# Substitutions in a helical minibinder against YiaJ

The starting design was a 77-residue minibinder that laid two helices against the IclR-ED domain of YiaJ, a DNA-binding transcriptional repressor from Escherichia coli.

Target sequence: IIHIAAPHLEALNIATGETINFSSREDDHAILIYKLEPTTGMLRTRAYIGQHMPLYCSAMGKIYMAFGHPDYVKSYWESHQHEIQPLTRNTITELPAMFDELAHIRESGAAMDREENELGVSCIAVPVFDIHGRVPYAVSISLSTSRLKQVGEKNLLKPLRETAQAISNELGF

Starting design: SEKKDRKLRKQNKKLFKLQKKNGAAVTKRRETEKLWAELGGGSKELGAIIKALRKIIAFYEKKINKAWKKIEEIDAQ

Predicted starting complex, target first:
């Protein structure tokens, strides 16, 4: 998968100048499997390849919850309730609020991490679909919240969606 | 198989359409609840709209669950 995705992710990194992340879903976590450092953006995130990220507090984690089986999210919350923490004042820690967030993500096709994991950091994520319409991977852009306001969400989201669509096409979607 | 793949793609298209309709109703309900709170929480008109949107959300949630059950049945074949 990395061999297929890498050319598209590299083009996205060049086009946006921002940190690009590519993850796979493994059970109750998103695993970072490819990362490109920013070229013109100033924020270097601490995320590293092989890192297991909780689903509830990351843009890519919310993509996996939104496009997975609806019964899974309740089960995840029940199983991990003691581990779900308000990492910031913006972290979604309540299940009804997460259901609303996931419904919005399914409608728009994109997830936002609005300083939910770390104050000052925002992420935009989109799904990568396989031939069966499942979401085994996700792509994200990470940058400072101030940089995001400067660049504009729509200016990042358009090339991000195009990149994910190109990777999905190669997977037979 | 190729036939199984086609069935799954067809069901996922239906699922995505239902998810878009459900999400639009959720978004509208959240916006209406925000306005209702900003106006002091007493508007009977906004309250009625919120209740109607909850019914629409529940309707699409039921259809989404049925679509997922069908996807699971195809996967098991």
């Amino acid at each position: 998968i990395i061999h297929i995705a890498a050319p598209h992710l590299e083009a996205l990194n060049i086009a946006t100048g921002e940190t690009i992340n590519f993850s796979s879903r493994e059970d109750d976590h998103a695993i970072l499997i490819y990362k490109l450092e920013p070229t013109t953006g100033m924020l270097r995130t601490r995320a590293y390849i092989g890192q297991h990220m909780p689903l509830y507090c990351s843009a890519m984690g919310k993509i996996y919850m939104a496009f997975g089986h609806p019964d899974y999210v309740k089960s995840y919350w029940e199983s991990h309730q003691h581990e779900i923490q308000p990492l910031t004042r913006n972290t979604i820690t309540e299940l009804p609020a997460m259901f609303d967030e996931l419904a919005h993500i399914r409608e728009s096709g994109a997830a936002m991490d609005r300083e939910e994991n770390e104050l000052g950091v925002s992420c935009i994520a989109v799904p990568v679909f396989d031939i069966h319409g499942r979401v085994p991977y996700a792509v994200s852009i990470s940058l400072s919240t101030s940089r995001l306001k400067q660049v504009g969400e729509k200016n990042l989201l358009k090339p991000l969606r195009e990149t994910a669509q190109a990777i999905s096409n190669e997977l037979g979607f | 198989s190729e036939k199984k793949d086609r069935k799954l793609r067809k069901q996922n298209k239906k699922l995505f359409k239902l998810q878009k309709k459900n999400g639009a109703a959720v978004t509208k309900r959240r916006e209406t609840e925000k306005l209702w709170a900003e106006l002091g929480g007493g508007s009977k008109e906004l309250g009625a709209i919120i209740k109607a949107l909850r019914k629409i959300i529940a309707f699409y949630e039921k259809k989404i669950n049925k679509a997922w059950k069908k996807i699971e049945e195809i996967d098991a074949q």

All structures and outcomes here were computed, and none was tested at the bench.

Along the binder's first helix, D5, L8 and N12 met the target loop around H132, and F16 rested on target F129 and F173. Binder Q19, V26, T27, R29 and R30 followed the target helix from D100 to E107. From the second helix, W68 and E72 met the target's G68 to P70 stretch, and D75 paired with target R134. Each new design was made from the best so far, the parent, which was replaced only when bettered.

1. G23R+E72T changed a glycine that grazed target A103 and E107, and a glutamate hydrogen-bonded to target H69. The design seemed, in prediction, to bind far less strongly than the parent. No reliable pose emerged. Arginine may have lacked room against the target helix, though the substitutions were not separated.

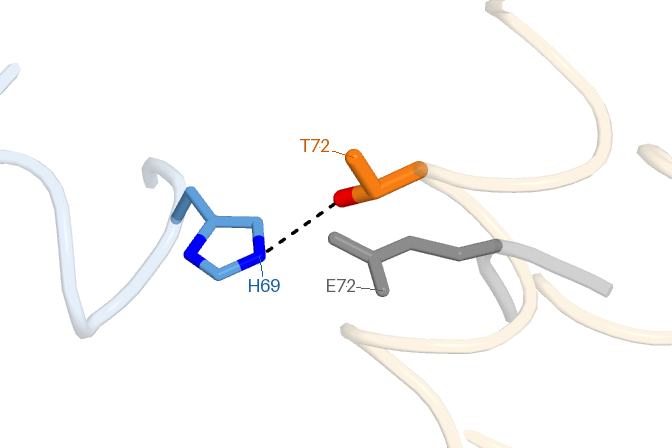
E72T is shown by target H69, with the old side chain gray, the new one orange and the target blue. These views use one predicted model apiece and draw its polar contacts as dashes; the text follows the consensus of the predictions, so the two can differ.

2. A24N replaced an alanine at the fringe of target E107. Engineered into the parent, it loosened predicted binding. Asparagine stayed equally peripheral, while binder D5 settled against target H132. These contacts did not explain the loss, but asparagine's low helix propensity might.

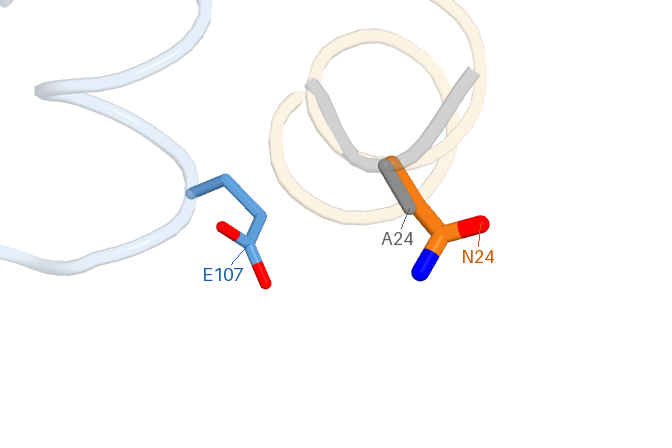
A24N is shown beside target E107.

3. K20M replaced a lysine that brushed target R106 and E107. The prediction classed it as affinity-reducing. Methionine lay against E107, and binder D5 and R9 against target H132, but N12 left target G133 and F16 left both target phenylalanines. The lost aromatic packing probably outweighed the gains.

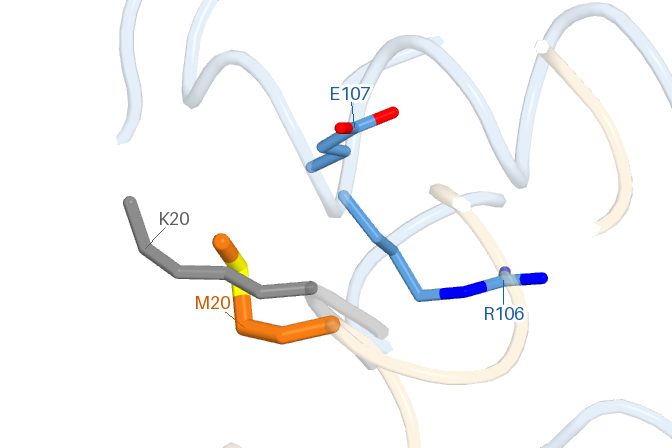
K20M is shown with target R106 and E107.

4. N65I changed an asparagine that just reached target P70. For predicted binding it was a probable wash, and the parent stayed. Isoleucine nestled against the proline, and binder K20 and D75 gained hydrogen bonds, perhaps offset by losses between D5 and target H132, and N12 and target G133.

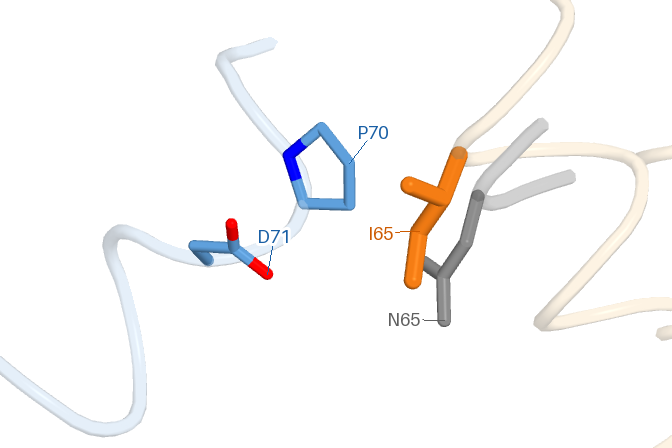
N65I appears with target P70 and D71.

5. In N12L+V26W, the old asparagine had hydrogen-bonded to the backbone of target H132, and the valine had rested on target D100 and A103. Modelled binding appeared far weaker than the parent's, with no dependable placement. Leucine's side chain could not supply that bond, and tryptophan may have been too bulky.

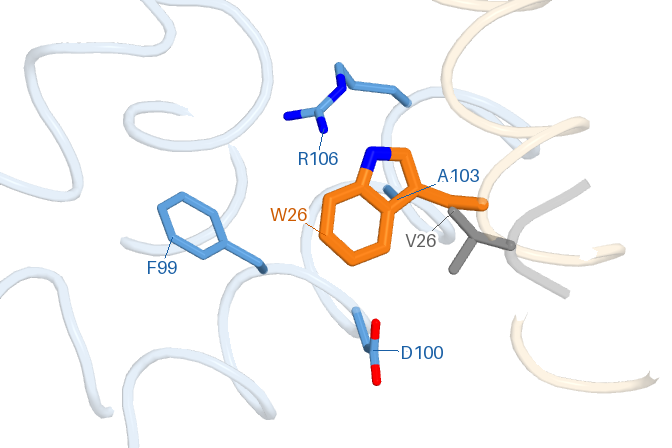
V26W appears among target F99, D100, A103 and R106.

6. G23V+T27Q altered the glycine near target A103 and a threonine hydrogen-bonded to target H104 and E107. Built into the parent, the pair weakened predicted binding. The binder sat differently, with V23 on target F129 and F173 and Q27 lacking a lasting partner. Larger side chains may not have fitted the original arrangement.

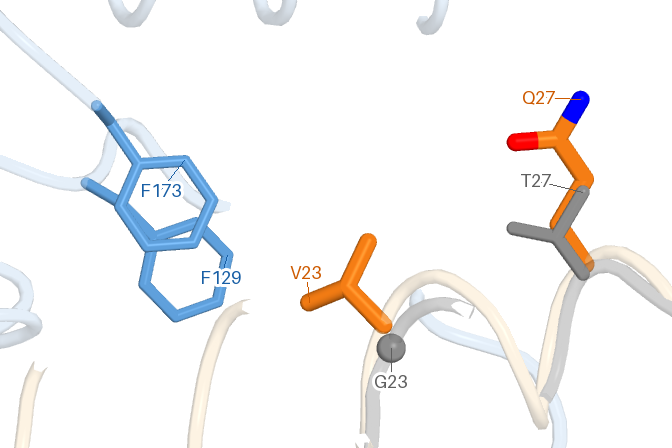
G23V+T27Q is shown with target F129 and F173, the old binder laid onto the new pose.

7. R30H+E72Y replaced an arginine lying against target D100 and the glutamate bonded to target H69. It was classed as sharply reducing predicted affinity. Histidine only skimmed target D100 and H104, tyrosine touched H69 without a hydrogen bond, and binder T27 leaned on H104. Losing that bond, or the positive charge beside D100, could have contributed.

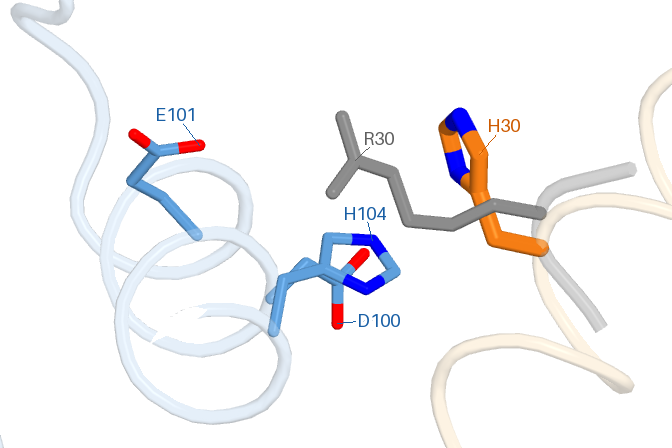
R30H is shown with target D100, E101 and H104.

8. W68T+E72K exchanged that same glutamate and the tryptophan covering target G68, H69 and P70. The computed verdict was a probable impairment. Lysine formed a salt bridge with target D71, but threonine hardly reached the surface. Despite some new first-helix contacts, binder F16 lost target F173, and V26 and R29 lost target D100. A new charge pair apparently could not repay these losses.

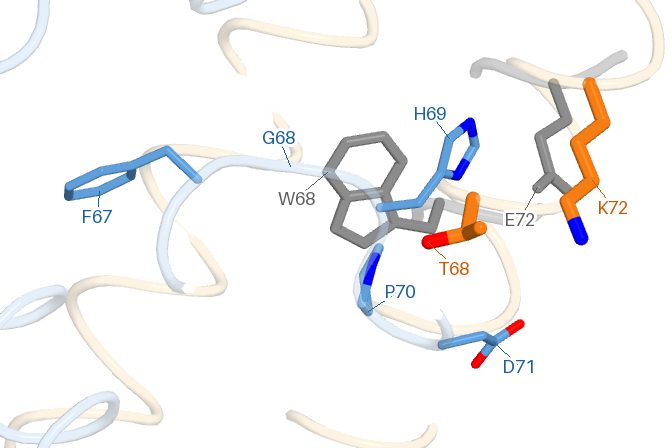
W68T+E72K appears against target F67 through D71.

9. T27N+D75Y changed the threonine bonded to target H104 and E107, and the aspartate salt-bridged to target R134. The design was expected to bind much less strongly than the parent, and its pose was uncertain. Tyrosine removed a complementary charge, and asparagine may not have matched threonine's bonding geometry.

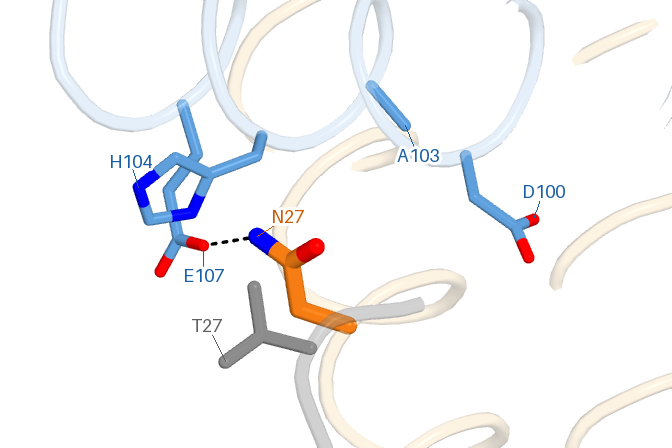
T27N appears with target D100, A103, H104 and E107.

10. V26M+D75F replaced the valine on target D100 and A103 and, again, the partner of target R134. Introduced into the parent, it greatly loosened modelled binding, leaving no trustworthy pose. Crowding at binder position 26, loss of the acid at 75, or both might have been responsible.

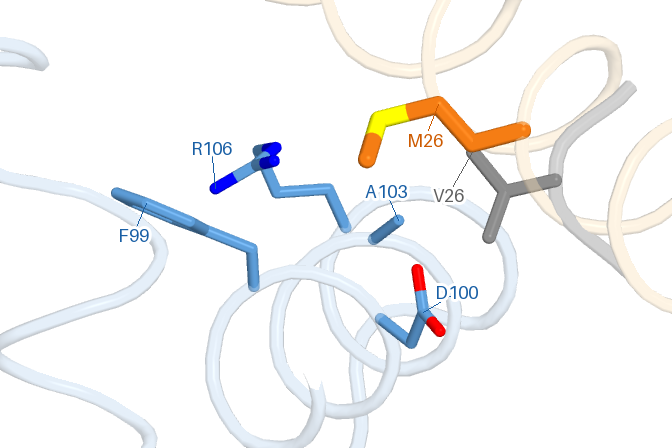
V26M is shown among target F99, D100, A103 and R106.

11. F16I+W68Y changed two aromatics, one on target F129 and F173, the other across target G68 to P70. The prediction was a severe impairment, and the binder could not be placed reliably. Smaller side chains may have covered these patches poorly, though neither was tested alone.

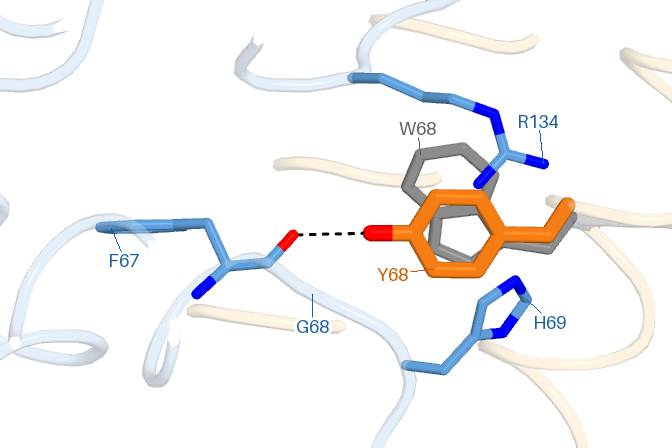
W68Y is shown with target F67, G68, H69 and R134, the old binder laid onto the new pose.

12. N22H replaced an asparagine in faint contact with target A103. In prediction, it seemed to bind slightly more strongly, and it became the parent. Histidine lightly touched both A103 and target R106. Its ring may have covered a little more of the interface edge.

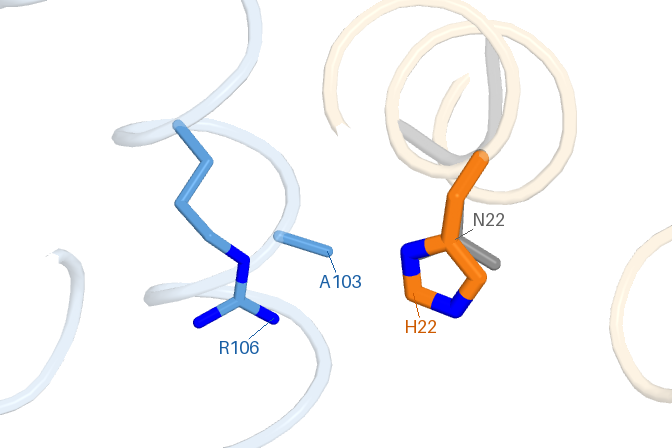
N22H appears beside target A103 and R106.

13. A24R+R30H altered the alanine near target E107 and the arginine on target D100. Engineered into the new parent, it weakened predicted binding greatly. R24 gained a salt bridge to E107, but H30 scarcely met D100, N12 left target G133, and F16 lost both aromatic partners. R30H had now accompanied two large losses, which made it suspect without isolating it.

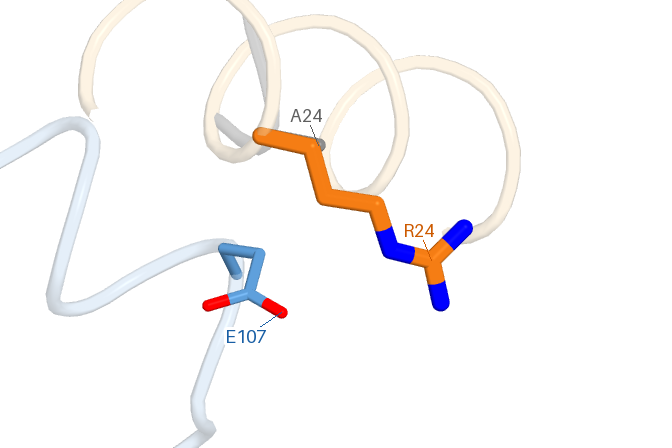
A24R is shown beside target E107.

14. K20M+R30E replaced a lysine that now hydrogen-bonded to the backbone of target E107, and the same arginine. Its computed classification was affinity-reducing. Methionine rested on E107, and F16 lost its aromatic partners, as with K20M alone. E30 bonded to target H104 but brought its negative charge close to target D100, probably adding repulsion.

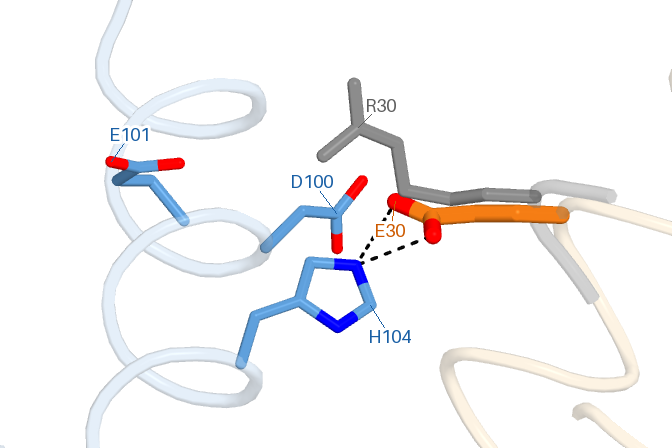
R30E appears with target D100, E101 and H104.

15. D5A+N12F changed two residues hydrogen-bonded to target H132, with the asparagine also touching target G133. The prediction was a probable improvement, and this became the parent. Alanine met target I131, phenylalanine lay across target G133 and R134, and the backbone of binder R9 bonded to that of H132. A flat ring plausibly suited the exposed glycine backbone and arginine's long side chain. Leucine had been tried here only alongside V26W, so it offered no clean comparison.

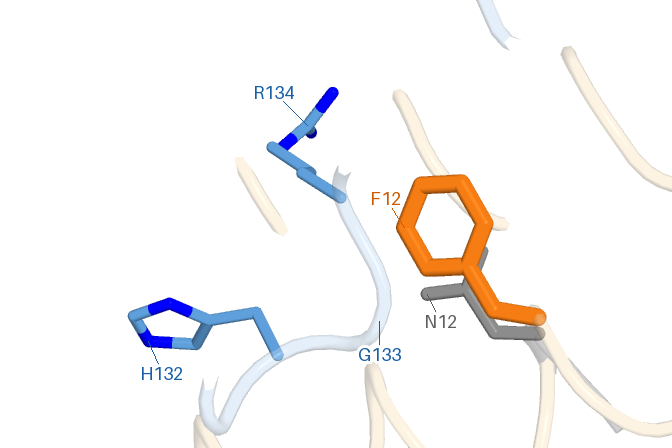
N12F is shown with target H132, G133 and R134.

16. A5D+D75E returned the alanine on target I131 to aspartate and lengthened the acid paired with target R134. Predicted binding seemed slightly stronger, and both were kept. D5 regained its bond to target H132, and E75 held the salt bridge. Binder R9 lost its backbone bond, while F12 added target H132 and F16 added target G133. Closer packing around this loop may have helped, and the earlier gain apparently did not require alanine.

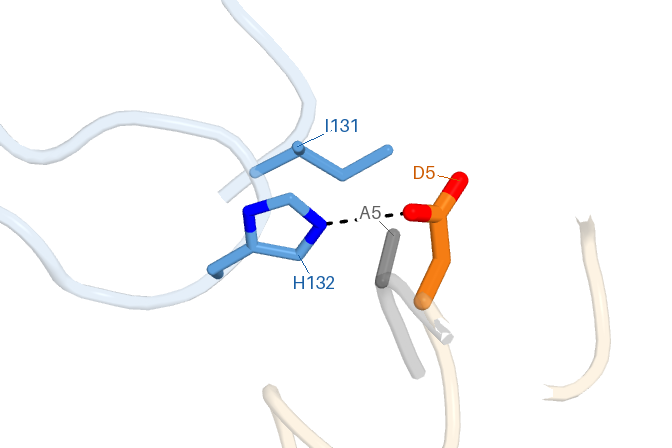
A5D appears beside target I131 and H132.

17. H22F+W68Q replaced the histidine skirting target A103 and R106 and the tryptophan over target G68 to P70. Placed in the parent, it drastically loosened predicted binding and was dropped. No credible pose remained. Losing the broad indole ring was a plausible cause, although phenylalanine could have contributed.

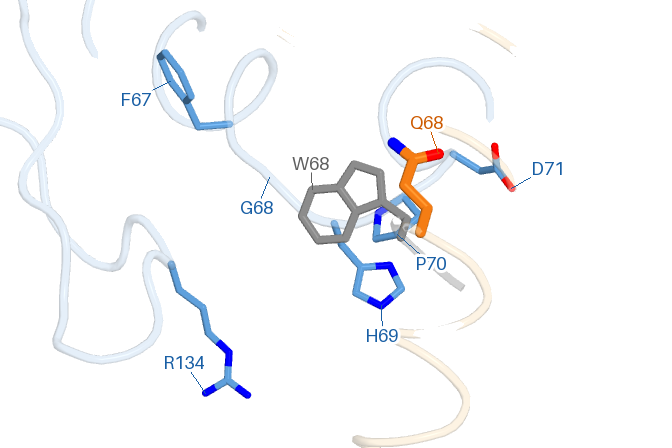
W68Q is shown with target F67 through D71 and R134.

The best overall was design 16, which carried N12F+N22H+D75E relative to the start and was predicted to bind far more strongly, with a confidently modelled interface.

Final design: SEKKDRKLRKQFKKLFKLQKKHGAAVTKRRETEKLWAELGGGSKELGAIIKALRKIIAFYEKKINKAWKKIEEIEAQ

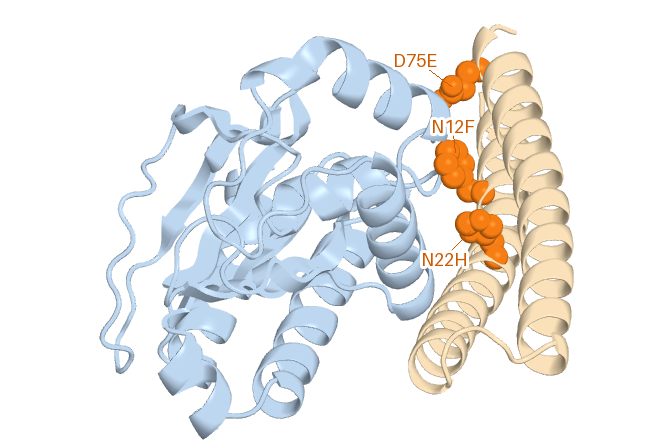
The final complex is shown with the target pale blue, the binder pale orange and the side chains that differ from the start as orange spheres.

The predictions favored a binder with aromatics on three target patches: F12 on the H132 to R134 loop, F16 on F129 and F173, and W68 over G68 to P70. They also favored an acid at binder position 75 facing target R134. Against the target's D100 to E107 helix, the preferred binder kept tiny G23, compact V26, hydrogen-bonding T27 and positive R29 and R30, with a small benefit from H22.

Most of these preferences came from paired substitutions, so individual credit remained uncertain. On the binder, the predictions argued against enlarging positions 23, 26 or 27, shrinking W68, and removing or reversing the charges at 30, 72 or 75. They also disfavored new contacts at the rim, even salt bridges, when these came with F16 leaving the target's phenylalanines.